The starting design is a 73-residue helical minibinder that lays its fourth helix across a largely nonpolar patch on its target, a DUF4032 domain-containing protein from unclassified Acidobacteriota. The poses and binding effects described here all come from computed structure predictions, and none has been measured in a laboratory.

Target sequence: MVRLEPHNAQLLLQIYDMRREEKLRQAREWFMGKFWAETTEEFAALCPVGSQENAYYRMVTSYWEMVCSIVNRGMLDEDFYFENTGESLLVWLRVKNVVAQMRENRKNPLLLRNLETLADKHEKWMAARAPGALEETRKMLETMRKRGPSSR

Starting binder: SRPSRSDRLRRRFVELAEATGDPEVADRVARVADRYEDPDDPLGLRAALADFKRRNRGNPKLYAFVQFVLMMI

Predicted structure:
């Protein structure tokens, strides 16, 4: 077990630092407030090719896919990661339905595979440590989805 | 205008309170955020919220609410 090795703390702090880079922070803020799409048709309307919204979506999902690949390869301790961040799970829950369709349409079953894999592990970890919290998370997302984006 | 970090978090808390339907949850989390707010030390606030989430893992609404707040900071 490597939970005492200093590189785990260094990686976690780097993840937070990179997450707050100005352009990525703008993309994440847009994602949190405006990204609701359940189908590739809705995605194309929200994130047209060449648009800033499309770039923001790709920045957010690519960032967390890379972070999750690092964790899935065992380079950052899973329990340490789950104790300190939940954003990759929330991103996956927001995109999973569109991603399933994108995988079929593009014949690419590996699209965002690391994000999904770690999110599944995070759900099991949450179920064990905080019973009921995942269900409340899903209820909150559904309520936010029904209200739609807060854009005006 | 230059809203404080607490003011920005407060506005996000209103959105989250509406999503959870429980303003008491939002108030409890806001009190932690107000106590540990430091515009130059977001990691300190993050640590306090993570600890609050862990200590309240028996309250699913609080846990989920803090999880969303941590995504936003």
């Amino acid at each position: 077990m490597v939970r005492l090795e200093p590189h785990n703390a260094q990686l976690l702090l780097q993840i937070y630092d990179m997450r707050r880079e100005e352009k990525l922070r703008q993309a994440r803020e847009w994602f949190m407030g405006k990204f609701w799409a359940e189908t590739t048709e809705e995605f194309a309307a929200l994130c047209p090719v060449g648009s800033q919204e499309n770039a923001y979506y790709r920045m957010v999902t690519s960032y967390w896919e890379m972070v999750c690949s690092i964790v899935n390869r065992g380079m950052l301790d899973e329990d340490f990661y789950f104790e300190n961040t939940g954003e990759s799970l929330l991103v996956w829950l927001r995109v999973k339905n569109v991603v399933a369709q994108m995988r079929e349409n593009r014949k690419n079953p590996l699209l965002l595979r690391n994000l999904e894999t770690l999110a599944d592990k995070h759900e099991k970890w949450m179920a064990a440590r905080a019973p009921g919290a995942l269900e409340e998370t899903r209820k909150m997302l559904e309520t936010m989805r029904k209200r739609g984006p807060s854009s005006r | 205008s230059r809203p404080s970090r607490s003011d920005r978090l407060r506005r996000r808390f209103v959105e989250l309170a509406e999503a959870t339907g429980d303003p008491e949850v939002a108030d409890r989390v806001a009190r932690v955020a107000d106590r540990y707010e430091d515009p130059d030390d977001p990691l300190g606030l993050r640590a306090a919220l993570a600890d609050f989430k862990r200590r309240n893992r028996g309250n699913p609404k609080l846990y989920a609410f803090v999880q969303f707040v941590l995504m936003m900071i």

On that helix, Tyr63, Gln67, Phe68 and Met71 cover a surface that includes the target's Met32, Leu90, Met126 and Met140. The binder's first helix reaches target Met140 and Met144, while its third rests against target Tyr16. Each step makes substitutions in the working design, the best binder up to that point.

## Step 1: Leu43 and Leu70

What happens with proline in place of Leu43, in the third helix, and alanine in place of Leu70, in the fourth?

The modelled interaction gets much weaker, so the starting sequence remains the working design. Leu43 rests against the target's Tyr16, whereas proline finds no lasting partner and may also disturb the helix. Position 70 only grazes target Arg19 with either side chain.

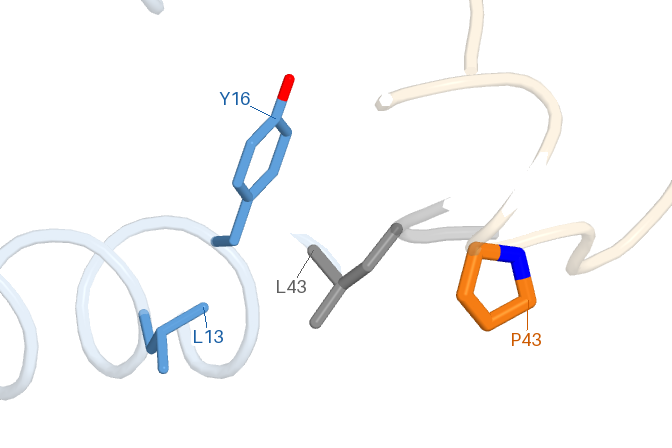
Proline in place of Leu43 near target Leu13 and Tyr16, with the old side chain gray, the new one orange and target residues blue. Each close-up shows one of several predicted models, with close polar atoms joined by dashes; the description keeps to bonds found in a majority of the models.

## Step 2: Phe65 and Met72

How does the binder fare with leucine in place of Phe65 and tyrosine in place of Met72, both in the fourth helix?

Predicted affinity is higher, and this becomes the working design. Tyr72 lies against target Met32 as methionine does, perhaps offering it a broader surface, while position 65 stays marginal. Elsewhere, binder Arg8 gains a salt bridge to target Glu29, and binder Leu16 meets target Met144. Neither substitution can be credited alone.

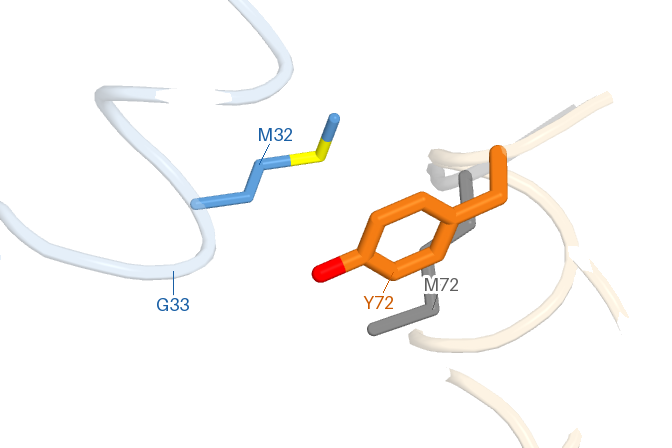
Tyrosine in place of Met72, beside target Met32 and Gly33.

## Step 3: Leu16 and Tyr72

What about isoleucine in place of Leu16, in the first helix, with arginine in place of the new Tyr72?

Predicted affinity is far lower, and the pair is dropped. Isoleucine, which branches closer to the backbone, loses leucine's contact with target Met144. Arg72 still reaches target Met32, but a charged group is probably a poorer neighbor for methionine than an aromatic ring.

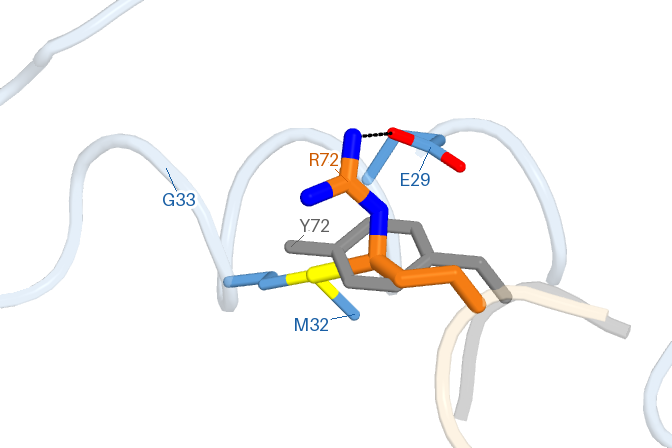
Arginine in place of Tyr72, with target Glu29, Met32 and Gly33.

## Step 4: Glu15 and Gln67

What follows from methionine in place of Glu15, in the first helix, and glutamate in place of Gln67?

The result is a much weaker modelled interaction, and neither is kept. Gln67 fits against target Leu90 and Met126 and hydrogen-bonds to target Thr137, while glutamate hardly engages the site. The shapes are similar, so the cost may lie in bringing a charge among nonpolar residues. Position 15 remains peripheral.

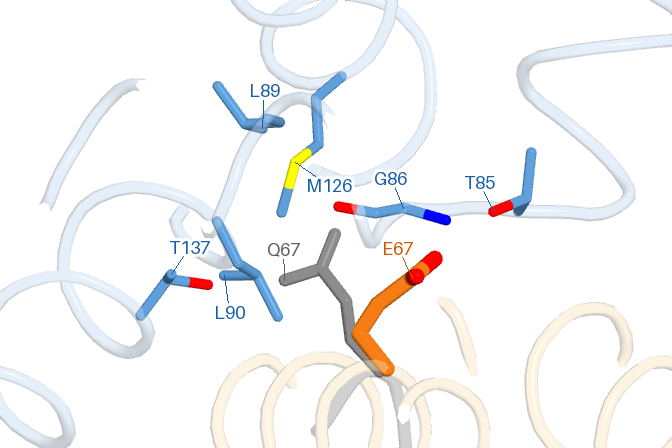
Glutamate in place of Gln67, with target Leu90, Met126 and Thr137.

## Step 5: Phe68 and Ile73

How does tryptophan in place of Phe68 do, alongside methionine in place of the terminal Ile73?

Predicted affinity falls sharply, and the working design stands. Tryptophan keeps phenylalanine's nonpolar partners and adds target Met32, but both this position and binder Gln67 lose their links to target Thr137. The larger ring may crowd the site. Residue 73 keeps its backbone hydrogen bonds to target Tyr16 and Arg20.

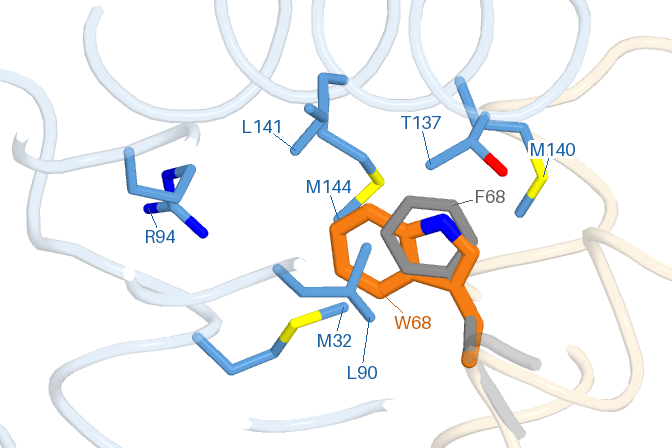
Tryptophan in place of Phe68, among target Met32, Leu90, Thr137 and Met140.

## Step 6: Arg57 and Tyr63

What if aspartate goes in place of both Arg57, in the loop before the fourth helix, and Tyr63?

The modelled interaction gets far weaker, so both are discarded. Asp57 loses arginine's hydrogen bond to the backbone of target Arg129, and Asp63 falls short of target Met126. Binder Gln67 also loses its hydrogen bond. A short, charged side chain seems ill suited to the nonpolar surface that Tyr63 covers.

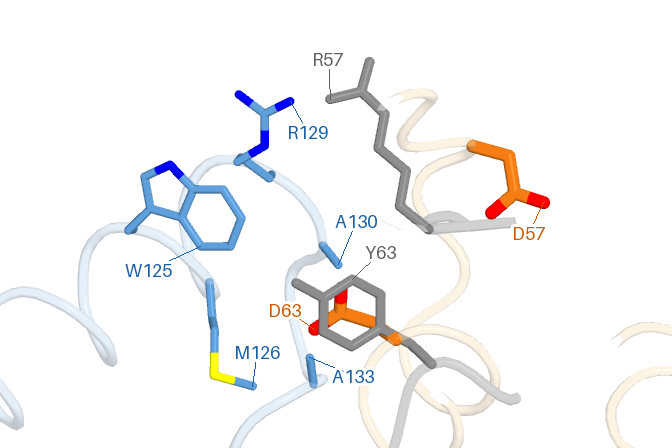
Aspartates in place of Arg57 and Tyr63, near target Met126, Arg129 and Ala130.

## Step 7: Ala64 and Gln67

What comes of leucine in place of Ala64 and glycine in place of Gln67, a helical turn apart?

Predicted affinity is much lower, and the variant is set aside. It cannot be placed reliably on the target, so its contacts are unknown. Leucine may be too bulky where alanine meets target Glu136, while glycine removes the side chain that bonds to target Thr137 and could loosen the helix.

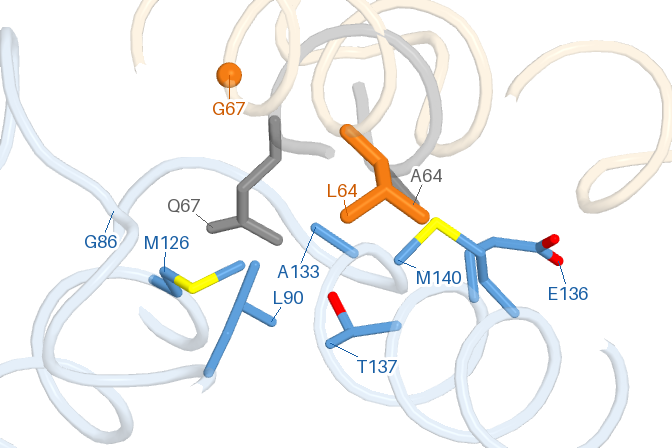
Leucine in place of Ala64 and glycine in place of Gln67, with target Leu90, Glu136 and Thr137.

## Step 8: Arg5 and Pro42

What is the effect of methionine in place of Arg5, in the first helix, and alanine in place of Pro42, in the third?

Predicted affinity is about the same, and the working design is retained. Methionine removes a positive charge near target Arg20, while alanine gives up proline's close fit against that residue. The effects may cancel, or both may be small.

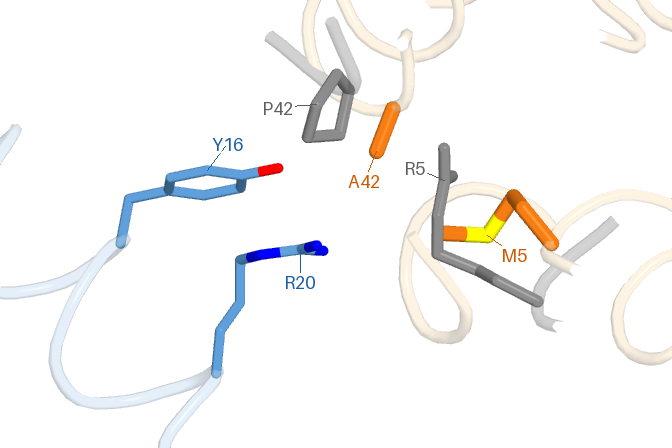
Methionine in place of Arg5 and alanine in place of Pro42, near target Tyr16 and Arg20.

## Step 9: Arg57 and Tyr63

How do tyrosine in place of Arg57 and leucine in place of Tyr63 compare with the working design?

They make the modelled interaction much weaker and are not adopted. Tyr57 trades the hydrogen bond to target Arg129 for contact with target Trp125. Leu63 misses target Met126, and binder Gln67 loses its hydrogen bond, just as with Asp63. This suggests that position 63 needs reach as well as nonpolar character.

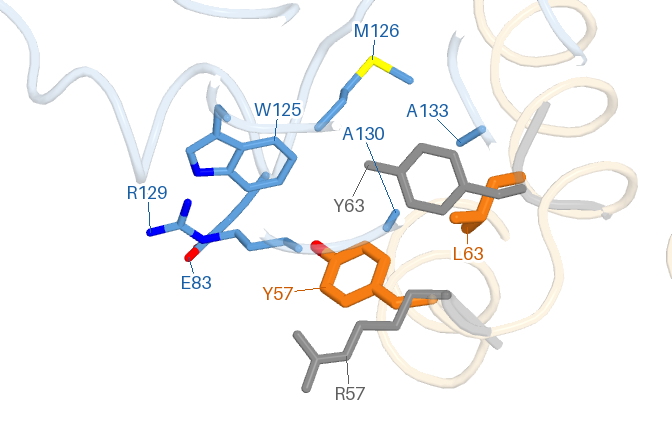
Tyrosine in place of Arg57 and leucine in place of Tyr63, by target Trp125, Met126 and Ala130.

## Step 10: Pro60 and Tyr72

What happens with methionine in place of Pro60 and leucine in place of Tyr72, at opposite ends of the fourth helix?

Predicted affinity drops steeply, and neither goes forward. No trustworthy bound arrangement emerges to show why. In the working design, Pro60 sits against target Gly132 and Glu136, where a long side chain might not fit, and Tyr72 presents a ring to target Met32.

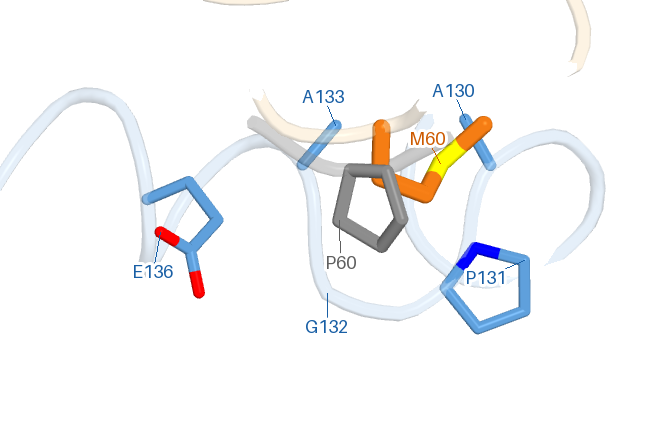
Methionine in place of Pro60, near target Gly132, Ala133 and Glu136.

## Step 11: Arg57 and Lys61

What about phenylalanine in place of Arg57, with arginine in place of Lys61, early in the fourth helix?

The modelled interaction is far weaker, leaving the working design as it is. Phe57 lies against target Arg129 and Ala130 without arginine's hydrogen bond, while Arg61 adds a salt bridge to target Glu136. This exchange does not clearly explain so large a loss.

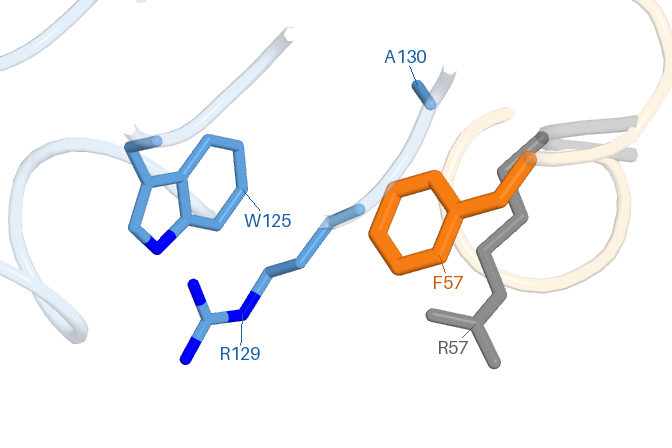
Phenylalanine in place of Arg57, with target Trp125, Arg129 and Ala130.

## Step 12: Arg46 and Phe68

How does valine in place of Arg46, in the third helix, combine with tryptophan in place of Phe68?

The pair gives much lower predicted affinity and is dropped. Valine still meets target Tyr16 but cannot make arginine's hydrogen bond to the backbone of target Asn84. Trp68 again loses target Thr137, which casts suspicion on the larger ring, although it is not tested alone.

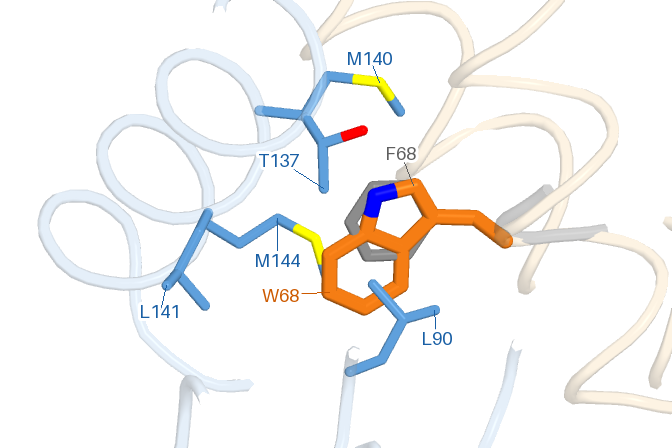
Tryptophan in place of Phe68, with target Leu90, Thr137, Leu141 and Met144.

## Step 13: Arg46 and Met71

What follows from tyrosine in place of Arg46 and alanine in place of Met71, late in the fourth helix?

The modelled interaction gets stronger, and both substitutions join the working design. Tyr46 preserves the contacts with target Tyr16 and Asn84, and replaces a likely charge repulsion from target Arg19 with a hydrogen bond. Ala71 gives up target Leu90 but keeps target Met32 and Glu87, along with its backbone bond to target Arg28. Relief of the repulsion is a plausible cause, though the two effects cannot be separated.

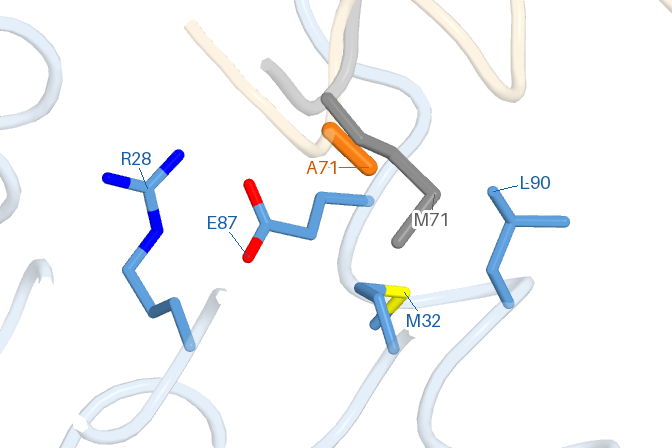
Alanine in place of Met71, among target Arg28, Met32, Glu87 and Leu90.

## Step 14: Thr20 and Lys61

What if tyrosine goes in place of Thr20, in the first helix, and asparagine in place of Lys61?

Predicted affinity is far lower, so neither is kept. Both new side chains hydrogen-bond to target Glu136, and position 20 still touches target Met140. However, binder Ala19 loses that methionine and binder Tyr46 loses its bond to target Arg19. Removing lysine's charge beside a glutamate may also cost something.

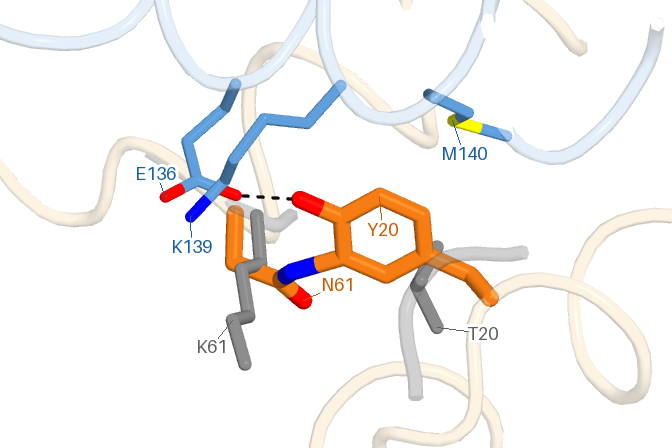
Tyrosine in place of Thr20 and asparagine in place of Lys61, near target Glu136 and Met140.

## Step 15: Arg54 and Tyr63

What do asparagine in place of Arg54, in the third helix, and phenylalanine in place of Tyr63 do?

They leave the modelled interaction essentially unchanged and are not carried forward. Phe63 keeps tyrosine's contacts with target Met126, Ala130 and Ala133, suggesting that the ring matters more than the hydroxyl. Asn54 bonds to the backbone of target Glu83, which arginine only brushes, while binder Tyr46 loses its bond to target Arg19.

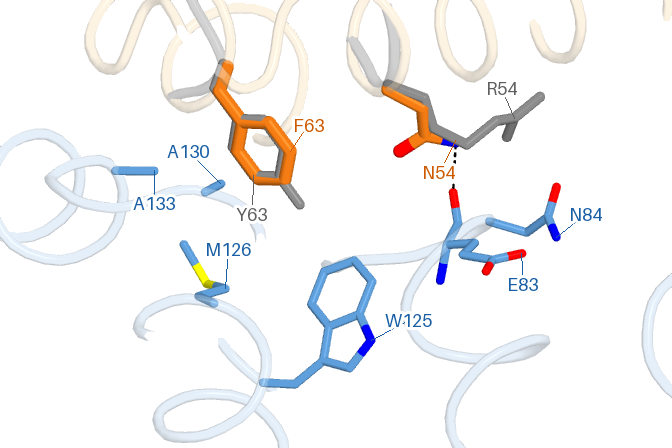
Asparagine in place of Arg54 and phenylalanine in place of Tyr63, with target Glu83, Met126 and Ala133.

## Step 16: Arg57 and Ile73

How does tyrosine in place of Arg57 fare with phenylalanine in place of Ile73?

Predicted affinity holds roughly level, and the working design stays. Tyr57 lies against target Trp125, Arg129 and Ala130, perhaps compensating for arginine's lost hydrogen bond. The backbone of residue 73 switches from target Arg20 to Arg28. Tolerance of Tyr57 here points toward Leu63 as the problem in step 9, although the working design differs.

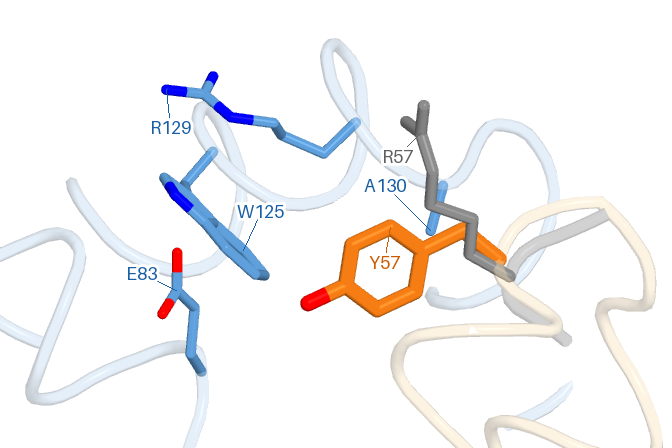
Tyrosine in place of Arg57, beside target Trp125, Arg129 and Ala130.

## Step 17: Leu9 and Lys61

What comes of methionine in place of Leu9, in the first helix, and phenylalanine in place of Lys61?

A much weaker modelled interaction rules the pair out. Position 9 only skims target Arg25 either way. Phe61 keeps target Glu136 and reaches target Met140, but binder Leu16 and Ala19 lose that methionine, so the ring may be displacing the first helix.

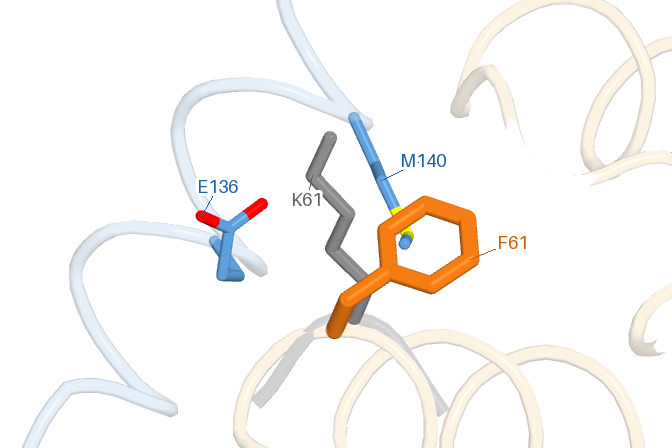
Phenylalanine in place of Lys61, with target Glu136 and Met140.

## Step 18: Arg8 and Lys53

What happens with lysine in place of Arg8, in the first helix, and valine in place of Lys53, in the third?

Predicted affinity is much lower, and both are discarded. The variant's placement is too uncertain to read contacts from. Lysine may not reproduce the salt bridge between Arg8 and target Glu29. Lys53 scarcely reaches target Phe82, but valine is a poor helix former and could unsettle the fold.

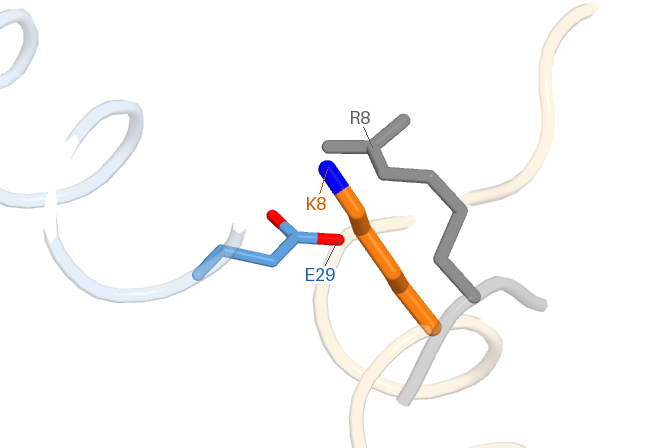
Lysine in place of Arg8 near target Glu29, with the variant laid onto the working design's pose.

## The resulting design

Which design comes out best?

It is the working design from step 13, which carries Tyr46, Leu65, Ala71 and Tyr72. Its predicted affinity is far higher than the starting design's, and its interface is modelled with confidence.

Final binder: SRPSRSDRLRRRFVELAEATGDPEVADRVARVADRYEDPDDPLGLYAALADFKRRNRGNPKLYALVQFVLAYI

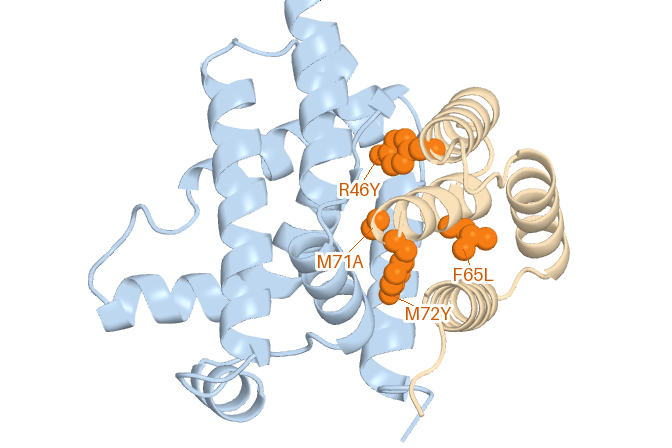
The whole final complex, with the target pale blue, the binder pale orange and side chains that differ from the start as orange spheres.

What does this target want from a binder?

The predictions favor an interface carried by the fourth helix: an aromatic ring at 63 reaching target Met126, neutral glutamine at 67 bonding to target Thr137, and phenylalanine at 68 among target Leu90, Met140, Leu141 and Met144. Tyrosine suits position 72 beside target Met32, and alanine suffices at 71.

Around this core, they favor Leu16 and Ala19 against target Met140, Leu43 against target Tyr16, and an uncharged hydrogen-bonding side chain at 46 near target Arg19. Binder Arg8 and Lys61 face target glutamates, while position 57 appears to accept arginine or tyrosine.

Because the substitutions come in pairs, these preferences are inferences. The predictions argue against acidic residues at 63 or 67, tryptophan at 68, proline at 43, and new contacts gained at the expense of the nonpolar ones around target Met126 and Met140.